# Editing a nanobody against ferrous iron transport protein A

The target, bacterial ferrous iron transport protein A: MAPIPLSEAPLHRPVIVAGYAGEDFAIERFRELGFTLGTVLVVRRRAPLGGSFEVECRGLRIGVRAEEAATIYVLIPNGNGSH

The starting nanobody: QVQLQESGGGLEQPGGSLRLSCATSGVTISRLVSGWYRQAPGKQRELVATFLSEVNIYYADFVEGRFTISRDNAKNTVYLQMNGLRPEDTAVYYCHAFKPPSGKPRVENYWGQGTQVTVSS

This is the structural model for those sequences.
Amino acid sequence: MAPIPLSEAPLHRPVIVAGYAGEDFAIERFRELGFTLGTVLVVRRRAPLGGSFEVECRGLRIGVRAEEAATIYVLIPNGNGSH
Amino acid sequence: QVQLQESGGGLEQPGGSLRLSCATSGVTISRLVSGWYRQAPGKQRELVATFLSEVNIYYADFVEGRFTISRDNAKNTVYLQMNGLRPEDTAVYYCHAFKPPSGKPRVENYWGQGTQVTVSS
């Protein structure tokens, strides 16, 4: 329900980009990747070692490092915040 | 002290209209991500609409153009105009706001108490 970091988003559920917690350079990079406010993302896979995430954006799968994913805040539209 | 107070709920017929208001105090609503969630009995709370910024507004797919979110920054108030109401819109509607972290990892998260919307079947 409450906004969460993308790194904590449940797999296979659409989430909405709602904010950034980071330096301006990181924010600019997210915008270049298409992770703009209001964009729907789906985390499809977490790497077994936990260092990266495969994020679907507009039908494309994009690799995102875990430390980057921790700085993007998202809303879950169907609000099973489950914890 | 931060408070979010919803009003404007009630009973309507299918196809009718309601305007929800969320009066806020203790925060400056223009600096927040703010919007509306709803929860029907036995269901999970779901996002209806939210201001992500001055130019970015999200609406859930089920809204289908029937609801409009707006904001009056001078009155520190967020609105939800609900048209074309359907029985499945019956729910408690909650105002929600949060301040995204800025430079530090801290999220300030605020909820109202809810206002009931009932659309007869």
């Amino acid at each position: 329900m409450a906004p969460i970091p993308l790194s904590e988003a449940p797999l296979h559920r659409p989430v909405i980009v709602a904010g950034y917690a980071g330096e301006d350079f990181a924010i600019e990079r997210f915008r270049e990747l298409g992770f703009t406010l209001g964009t729907v993302l789906v985390v499809r896979r977490r790497a077994p070692l936990g260092g990266s995430f495969e994020v679907e954006c507009r039908g494309l799968r994009i690799g995102v490092r875990a430390e980057e994913a921790a700085t993007i805040y998202v809303l879950i539209p169907n609000g099973n915040g489950s914890h | 002290q931060v408070q979010l107070q919803e009003s404007g709920g009630g009973l309507e017929q299918p196809g009718g209209s309601l305007r929800l208001s969320c009066a806020t105090s203790g925060v400056t609503i223009s600096r927040l991500v703010s919007g509306w969630y709803r929860q029907a009995p036995g269901k999970q709370r779901e996002l209806v609409a939210t201001f992500l910024s001055e130019v970015n507004i999200y609406y859930a797919d089920f809204v289908e153009g029937r609801f409009t979110i707006s904001r009056d920054n001078a009155k520190n108030t967020v609105y939800l105009q609900m048209n074309g109401l359907r029985p499945e819109d019956t729910a408690v509607y909650y105002c929600h706001a949060f301040k995204p972290p800025s430079g530090k990892p801290r999220v300030e998260n605020y909820w109202g108490q809810g206002t009931q919307v009932t659309v007869s079947s």

The site spans the target's strand residues Ile16 to Tyr20, Tyr73 and Leu75, with neighbouring loops and helices. The nanobody meets it through its framework and its CDR2 and CDR3 loops. Numbering is sequential along each chain, not by an antibody scheme, and residues are the binder's unless assigned to the target. All structures and binding outcomes here are computed, not measured.

## Mutant 1

Q: Would Phe98 to Val with Val107 to Glu give a better binder?

A: No, a far worse one is predicted, with no reliable pose. In CDR3, Phe98 rests on target Pro3 and Ala18, and Val107 on target Tyr73. Shrinking one and charging the other probably weakens this nonpolar contact.

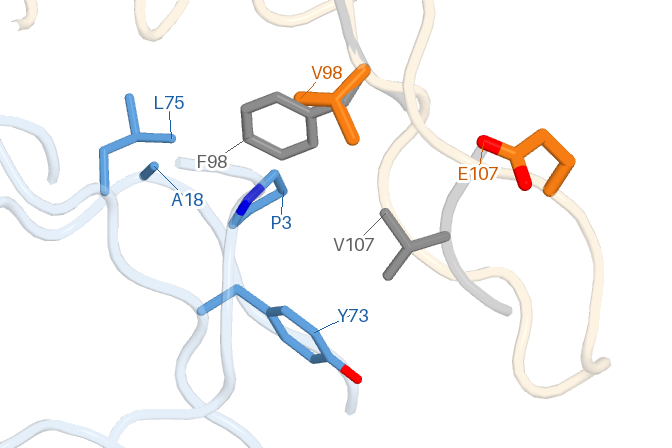
Phe98 to Val and Val107 to Glu overlaid near target Pro3, Ala18 and Tyr73, with old side chains gray, new ones orange and target residues blue. Only one of the repeated predictions is pictured each time, with dashes for its possible hydrogen bonds; the text follows the consensus of the predictions, so the two can differ.

## Mutant 2

Q: With Leu52 to Ile and Pro100 to Asn, is binding tighter or weaker?

A: Weaker, by prediction, and the pose is uncertain. Leu52 in CDR2 lies against target Ala18 and Leu37, while Pro100 in CDR3 grazes target Gly19. Either altered branching or losing proline's rigidity could be responsible.

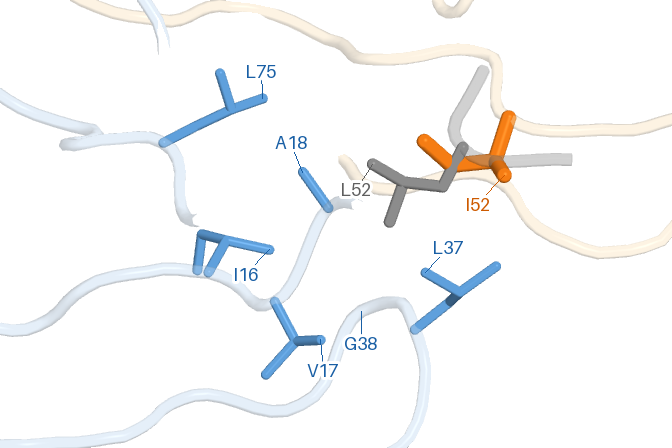
Leu52 to Ile overlaid near target Ala18 and Leu37.

## Mutant 3

Q: Is Leu52 to Ile with Asn109 to Gln worth making?

A: Not for binding; little change is expected. Ile52 keeps target Leu37 but loses target Ala18. In CDR3, Asn109 brushes target Ala2 and Pro3, whereas the longer Gln109 settles against the alanine. Ile52 seems tolerable, which casts suspicion on Asn100 in mutant 2.

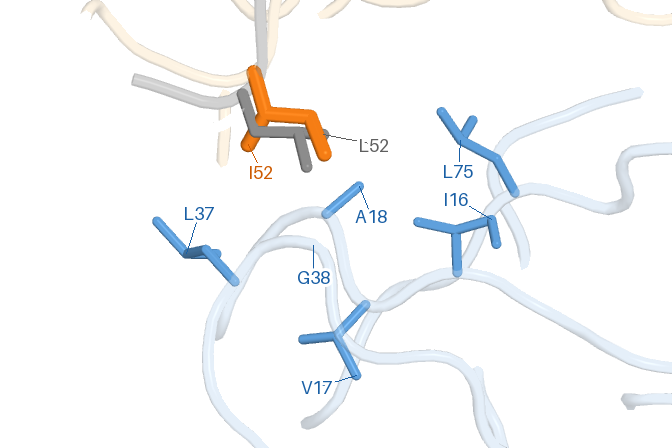
Leu52 to Ile beside target Ala18 and Leu37.

## Mutant 4

Q: What is the impact of Thr50 to Tyr with His96 to Val?

A: Strongly negative, the prediction says, with no dependable pose. Thr50 in CDR2 lightly touches target Leu75, and His96 in CDR3 target Pro3. Tyrosine may be too bulky here, or valine may support the loop poorly.

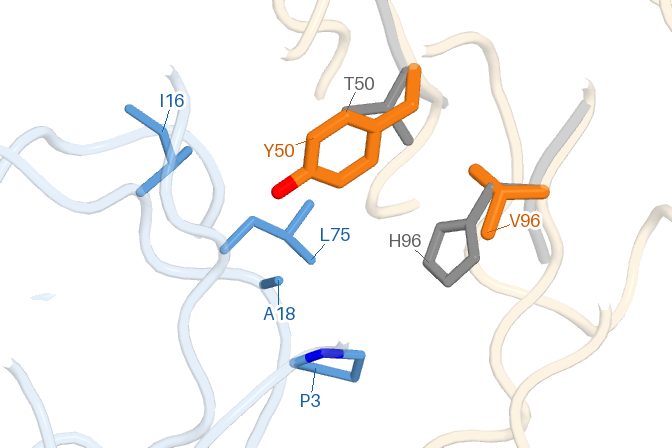
Thr50 to Tyr and His96 to Val overlaid near target Leu75 and Pro3.

## Mutant 5

Q: Does binding rise after Leu52 to Tyr, Ser53 to Gly, Asn56 to Tyr and Pro100 to Arg?

A: No, predicted binding falls sharply and the pose is unresolved. The three CDR2 positions surround target Leu37, where two new rings may crowd the surface. Glycine's flexibility or a charge near target Gly19 could also contribute.

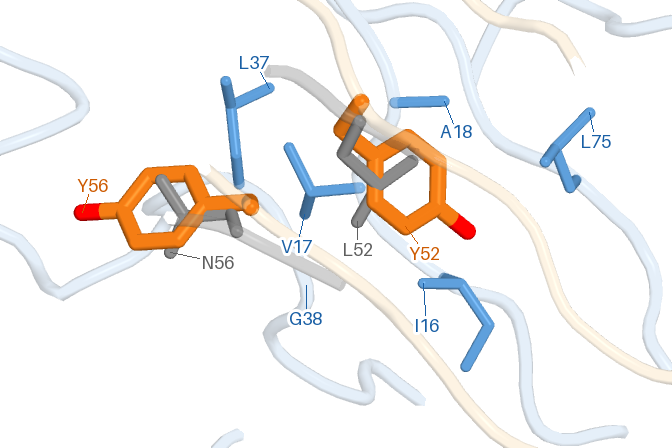
Leu52 to Tyr and Asn56 to Tyr overlaid near target Ala18 and Leu37.

## Mutant 6

Q: Is Leu52 to Arg with Phe98 to Ile a downgrade?

A: Yes, a large predicted downgrade, without a trustworthy pose. Both original side chains cover target Ala18. Arginine brings charge to that nonpolar spot, and isoleucine probably cannot match the ring's breadth.

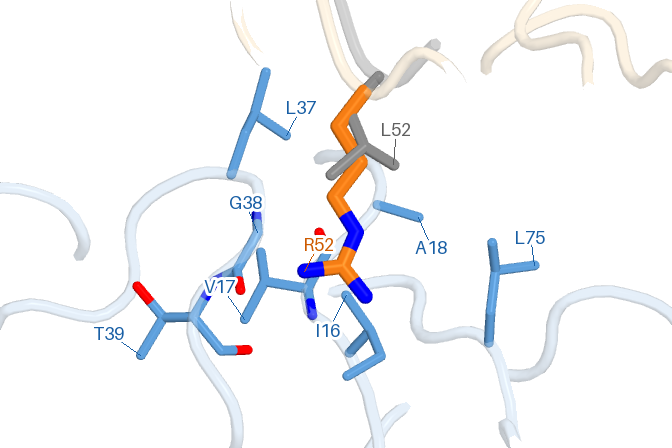
Leu52 to Arg overlaid near target Ala18 and Leu37.

## Mutant 7

Q: Would Ser53 to Arg, Asn56 to Arg, Tyr58 to Leu and Pro100 to Arg give a better binder?

A: No, a much poorer one is predicted, with no credible pose. Arginines replace residues beside target Leu37 and Gly19, neither of which can offset a charge. That may mask any effect of Leu58, which replaces a CDR2 ring lying on target Ile16.

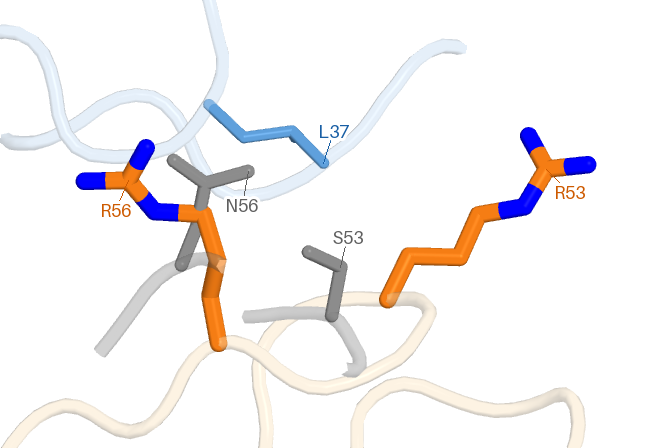
Ser53 to Arg and Asn56 to Arg with target Leu37.

## Mutant 8

Q: With Ser53 to Asp, Tyr58 to Glu, Phe98 to Gln and Pro101 to Glu, is binding tighter or weaker?

A: Far weaker in the model, which cannot place the binder reliably. Both rings go, as does Pro101 in CDR3, which sits on target Ala21 and Tyr73. Covering these largely nonpolar surfaces with acids and an amide is probably costly.

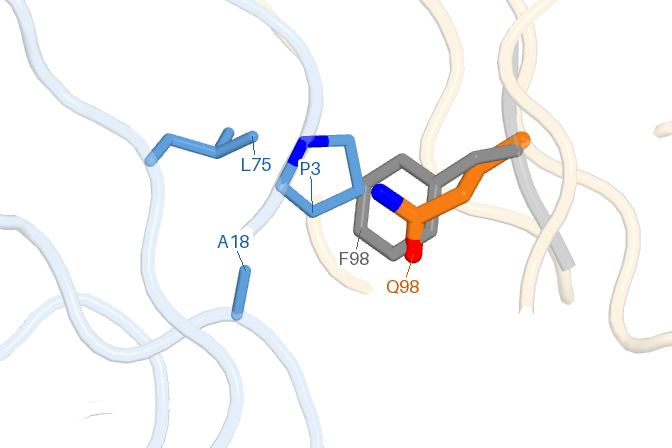
Phe98 to Gln overlaid near target Pro3, Ala18 and Leu75.

## Mutant 9

Q: Is combining Asn56 to Pro, Pro100 to Leu, Val107 to Phe and Asn109 to Asp worthwhile?

A: Probably not; predicted binding drops steeply and the pose is doubtful. Proline could distort CDR2, phenylalanine could crowd target Tyr73, and aspartate brings charge near target Ala2 and Pro3. The effect of Leu100 cannot be separated from these.

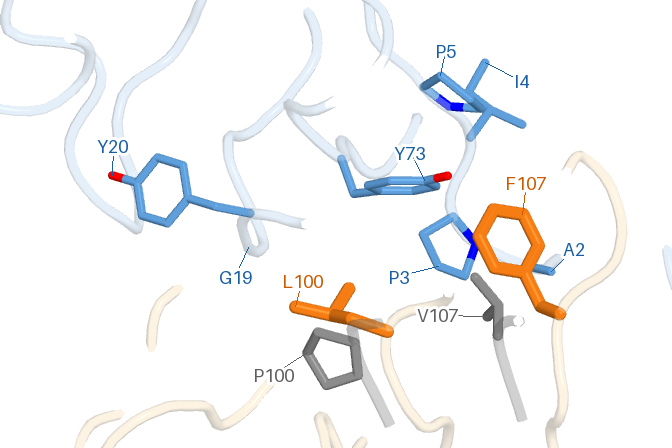
Val107 to Phe and Pro100 to Leu with target Pro3, Gly19 and Tyr73.

## Mutant 10

Q: What is the impact of Asn56 to Val with Ser102 to Arg?

A: Positive, by prediction, making this the best design so far. Ser102 in CDR3 has no steady target contact, but Arg102 forms a salt bridge with target Asp24 and leans on target Ile27. Val56 only skims target Leu37 and Gly38, where Asn56 pressed against the leucine. The charge pair is the likelier source of the gain, though neither edit is tested alone. Both carry forward.

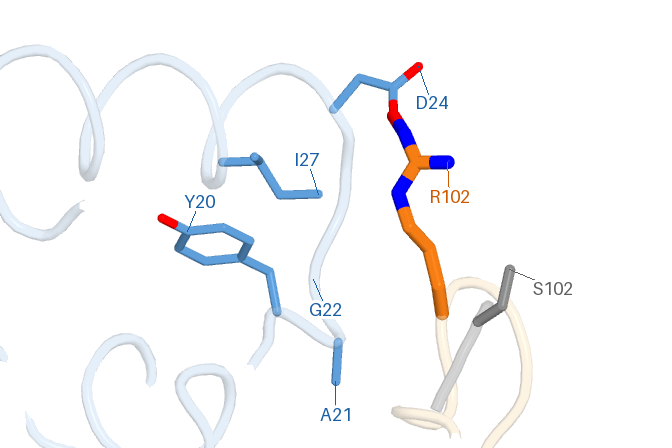
Ser102 to Arg beside target Asp24 and Ile27.

## Mutant 11

Q: Does binding rise after Leu52 to Ile with Asn109 to Asp?

A: No, it is predicted to fall far below the best design so far, with no settled pose. Leu52 here rests on target Ala18. Since Ile52 is tolerated alongside Gln109 in mutant 3, the acid near target Ala2 and Pro3 is the stronger suspect, although the background now differs.

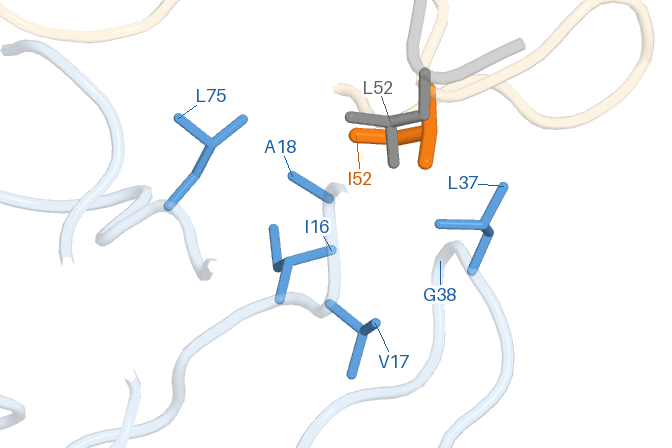
Leu52 to Ile with target Ala18 and Leu37.

## Mutant 12

Q: Is Pro100 to Ile with Pro105 to Asn a downgrade?

A: No, a predicted upgrade, and both edits join the best design so far. Pro100 contacts target Gly19, while Ile100 extends over target Tyr20, Ala21 and Tyr73 as well. Further along CDR3, Pro105 has no lasting target contact, but Asn105 meets target Ala21 and hydrogen-bonds to target Tyr73 and the backbone of target Ala70.

Nearby, Pro101 loses its contacts, Phe98 shifts from target Tyr73 to Ala18, and Val107 reaches target Pro3. The loop seems to resettle, pairing broader nonpolar cover with an amide that can bond where proline cannot.

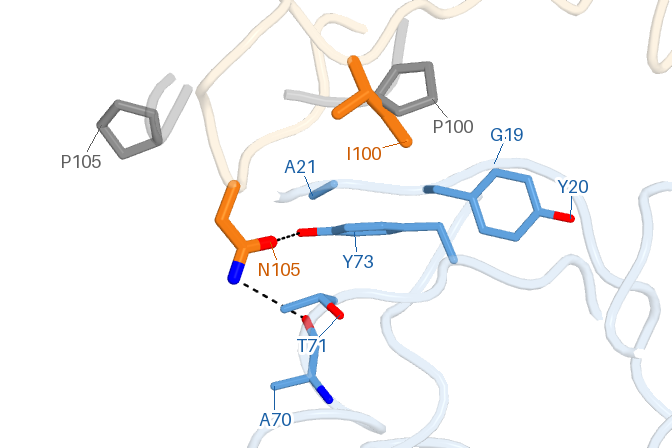
Pro100 to Ile and Pro105 to Asn beside target Gly19, Ala21, Ala70 and Tyr73.

## Mutant 13

Q: Would Thr28 to Ser with Ile100 to Val give a better binder?

A: No, a worse one is predicted. Position 28 in CDR1 makes no steady target contact either way. The shorter Val100 only brushes target Tyr20 and Ala21, and Asn105 loses its hydrogen bonds. New contacts, from Phe98 to target Leu75 and between the backbones of Gly103 and target Ala21, apparently do not compensate.

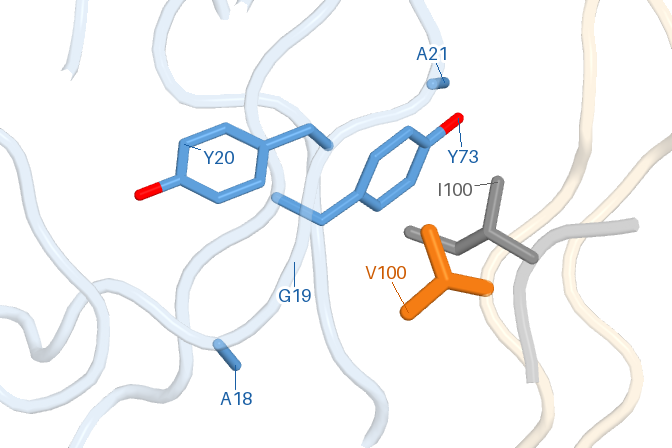
Ile100 to Val beside target Tyr20, Ala21 and Tyr73.

## Mutant 14

Q: With Thr50 to Ser and Ser53 to Ala, is binding tighter or weaker?

A: Weaker, as modelled. The smaller residues still graze target Leu75 and Leu37 respectively, so their own contacts explain little. Elsewhere, Leu52 leaves target Leu37, Phe98 target Ala18 and Asn105 target Ala21, while Pro101 regains target Tyr73. The trimmed residues may help position the loops.

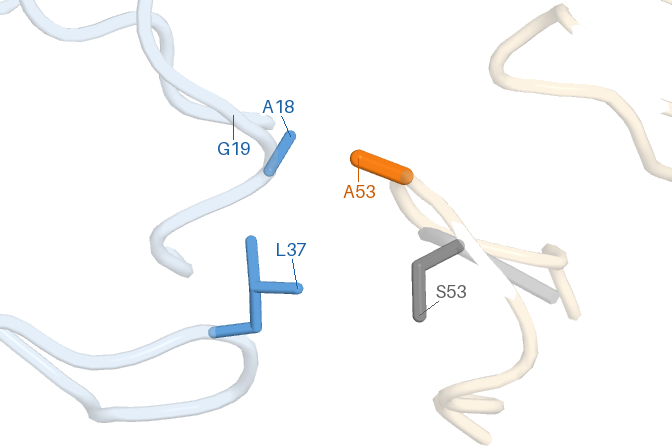
Ser53 to Ala near target Leu37, with the old binder laid onto the new pose.

## Mutant 15

Q: Is Phe98 to Lys with Asn105 to Arg worth making?

A: Probably not; a large loss is predicted, with no convincing pose. Lysine replaces the ring on target Pro3 and Ala18 with a charged chain. Arginine is probably too long to reproduce asparagine's bonds to target Ala70 and Tyr73.

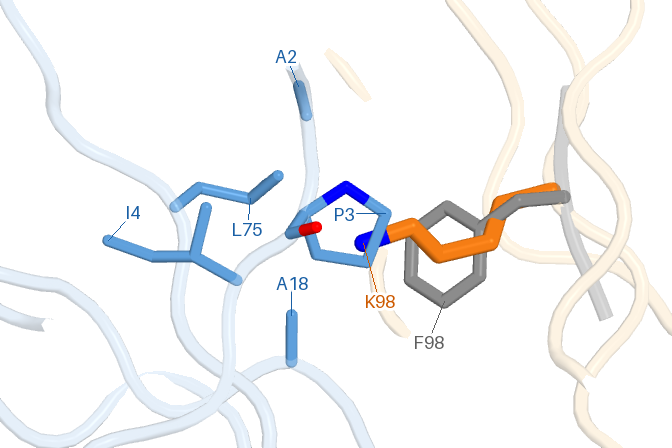
Phe98 to Lys overlaid near target Pro3 and Ala18.

## Mutant 16

Q: What is the impact of Ser53 to Thr, Tyr58 to Phe, Ile100 to Val and Arg106 to Leu?

A: Negative, by prediction. Positions 53, 58 and 100 keep their partners, and Phe98 gains target Leu75. However, Leu106 drops arginine's faint touch on target Tyr73, and Asn105 again loses its hydrogen bonds and its contact with target Ala21. Both Val100 mutants share this loss, suggesting that isoleucine helps hold Asn105 in place.

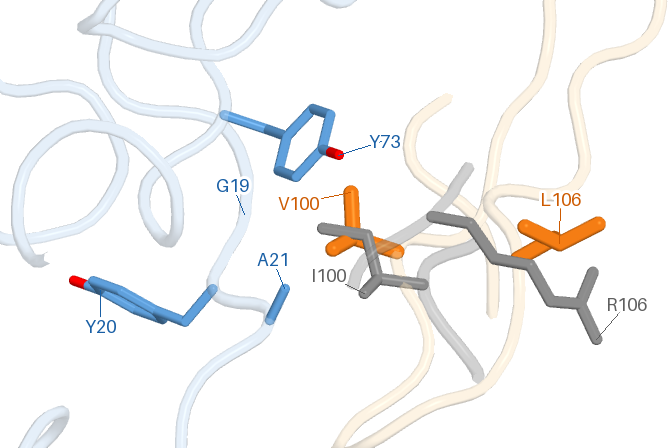
Ile100 to Val and Arg106 to Leu near target Ala21 and Tyr73.

## Mutant 17

Q: Does binding rise after Thr50 to Arg, Leu52 to Asp, Tyr58 to Gln and Lys104 to Arg?

A: No, predicted binding falls heavily and the pose becomes unreliable. CDR2 now offers charged or polar groups to target Ile16, Ala18, Leu37, Leu75 and Pro77. That mismatch seems a likelier cause than the conservative CDR3 edit near target Ala21 and Gly22.

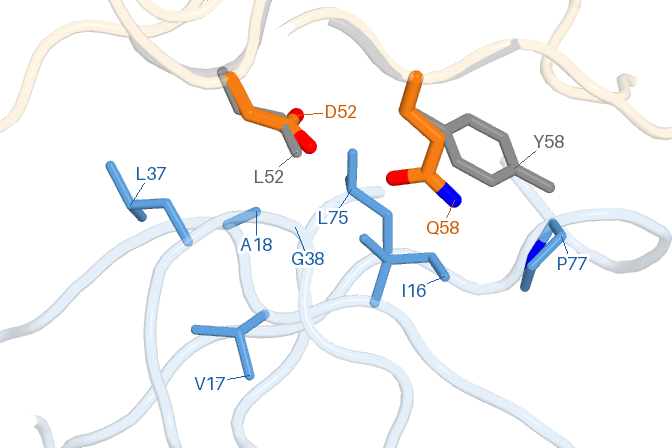
Leu52 to Asp and Tyr58 to Gln overlaid near target Ile16, Leu37 and Pro77.

## Mutant 18

Q: Is combining Leu52 to Ile, Val55 to Gly, Tyr58 to Leu and Lys99 to Arg a downgrade?

A: No, an upgrade is predicted, and all four edits enter the best design so far. Ile52 retains target Ala18 and Leu37. Leu58 keeps tyrosine's partners, target Ile16 and Pro77, and adds target Leu75, which Thr50 now also presses against. Framework Leu47 gives up its contact and backbone hydrogen bond with target Pro77.

Positions 55 and 99 have no steady target contact before or after. A closer nonpolar fit around target Leu75 may explain the gain, but no edit is isolated.

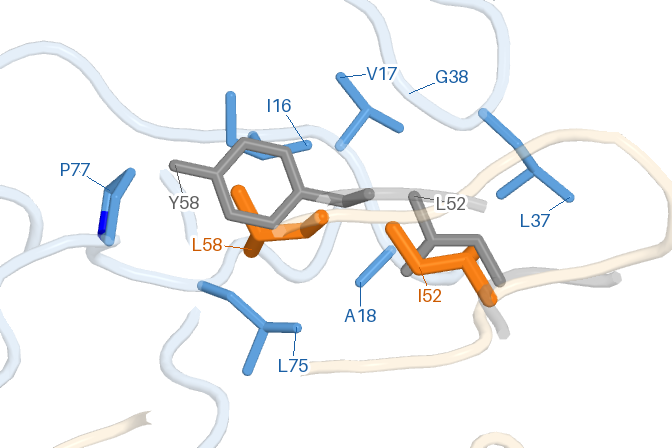
Leu52 to Ile and Tyr58 to Leu beside target Ile16, Leu37, Leu75 and Pro77.

## Mutant 19

Q: Would Val56 to Ile with Phe98 to His give a better binder?

A: No, a far worse one is predicted, with no secure pose. Position 56 grows only slightly beside target Leu37 and Gly38. Histidine keeps a ring, but a smaller, more polar one that probably suits target Pro3 and Ala18 poorly.

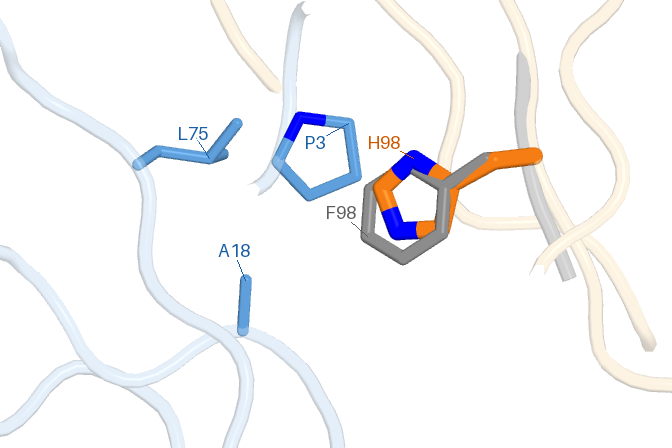
Phe98 to His overlaid near target Pro3 and Ala18.

## What this target wants

The best design overall is mutant 18, which also carries the edits of mutants 10 and 12. It is predicted to bind far better than the start, with a confidently modelled interface.

Its sequence: QVQLQESGGGLEQPGGSLRLSCATSGVTISRLVSGWYRQAPGKQRELVATFISEGVILYADFVEGRFTISRDNAKNTVYLQMNGLRPEDTAVYYCHAFRIPRGKNRVENYWGQGTQVTVSS

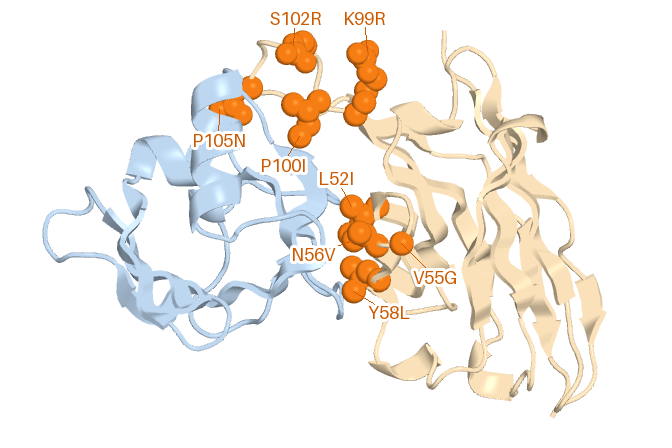
The final complex, with the target pale blue, the binder pale orange and side chains that differ from the start as orange spheres.

The predictions favor a mostly nonpolar binding face. Framework Leu47 and CDR2's Thr50 and Leu58 gather around target Leu75, with Leu58 also covering target Ile16 and Pro77. Leucine or isoleucine at 52 suits target Ala18 and Leu37, and framework Tyr37 rests on target Ala2.

In CDR3, they favor phenylalanine at 98 over target Pro3 and Ala18. Every mutant replacing it fares far worse, though always with other edits present. They also favor isoleucine over valine at 100, spanning target Gly19 to Ala21 and Tyr73, and nonpolar Val107 against target Pro3 and Tyr73. Polar groups appear useful where they find partners: Arg102 with target Asp24, and Asn105 with target Tyr73 and the backbone of target Ala70.

On the evidence of these combined edits, the predictions argue against charges facing the nonpolar patch, tyrosine at 50 or 52, aspartate at 109, and changes that pull Asn105 from its hydrogen bonds.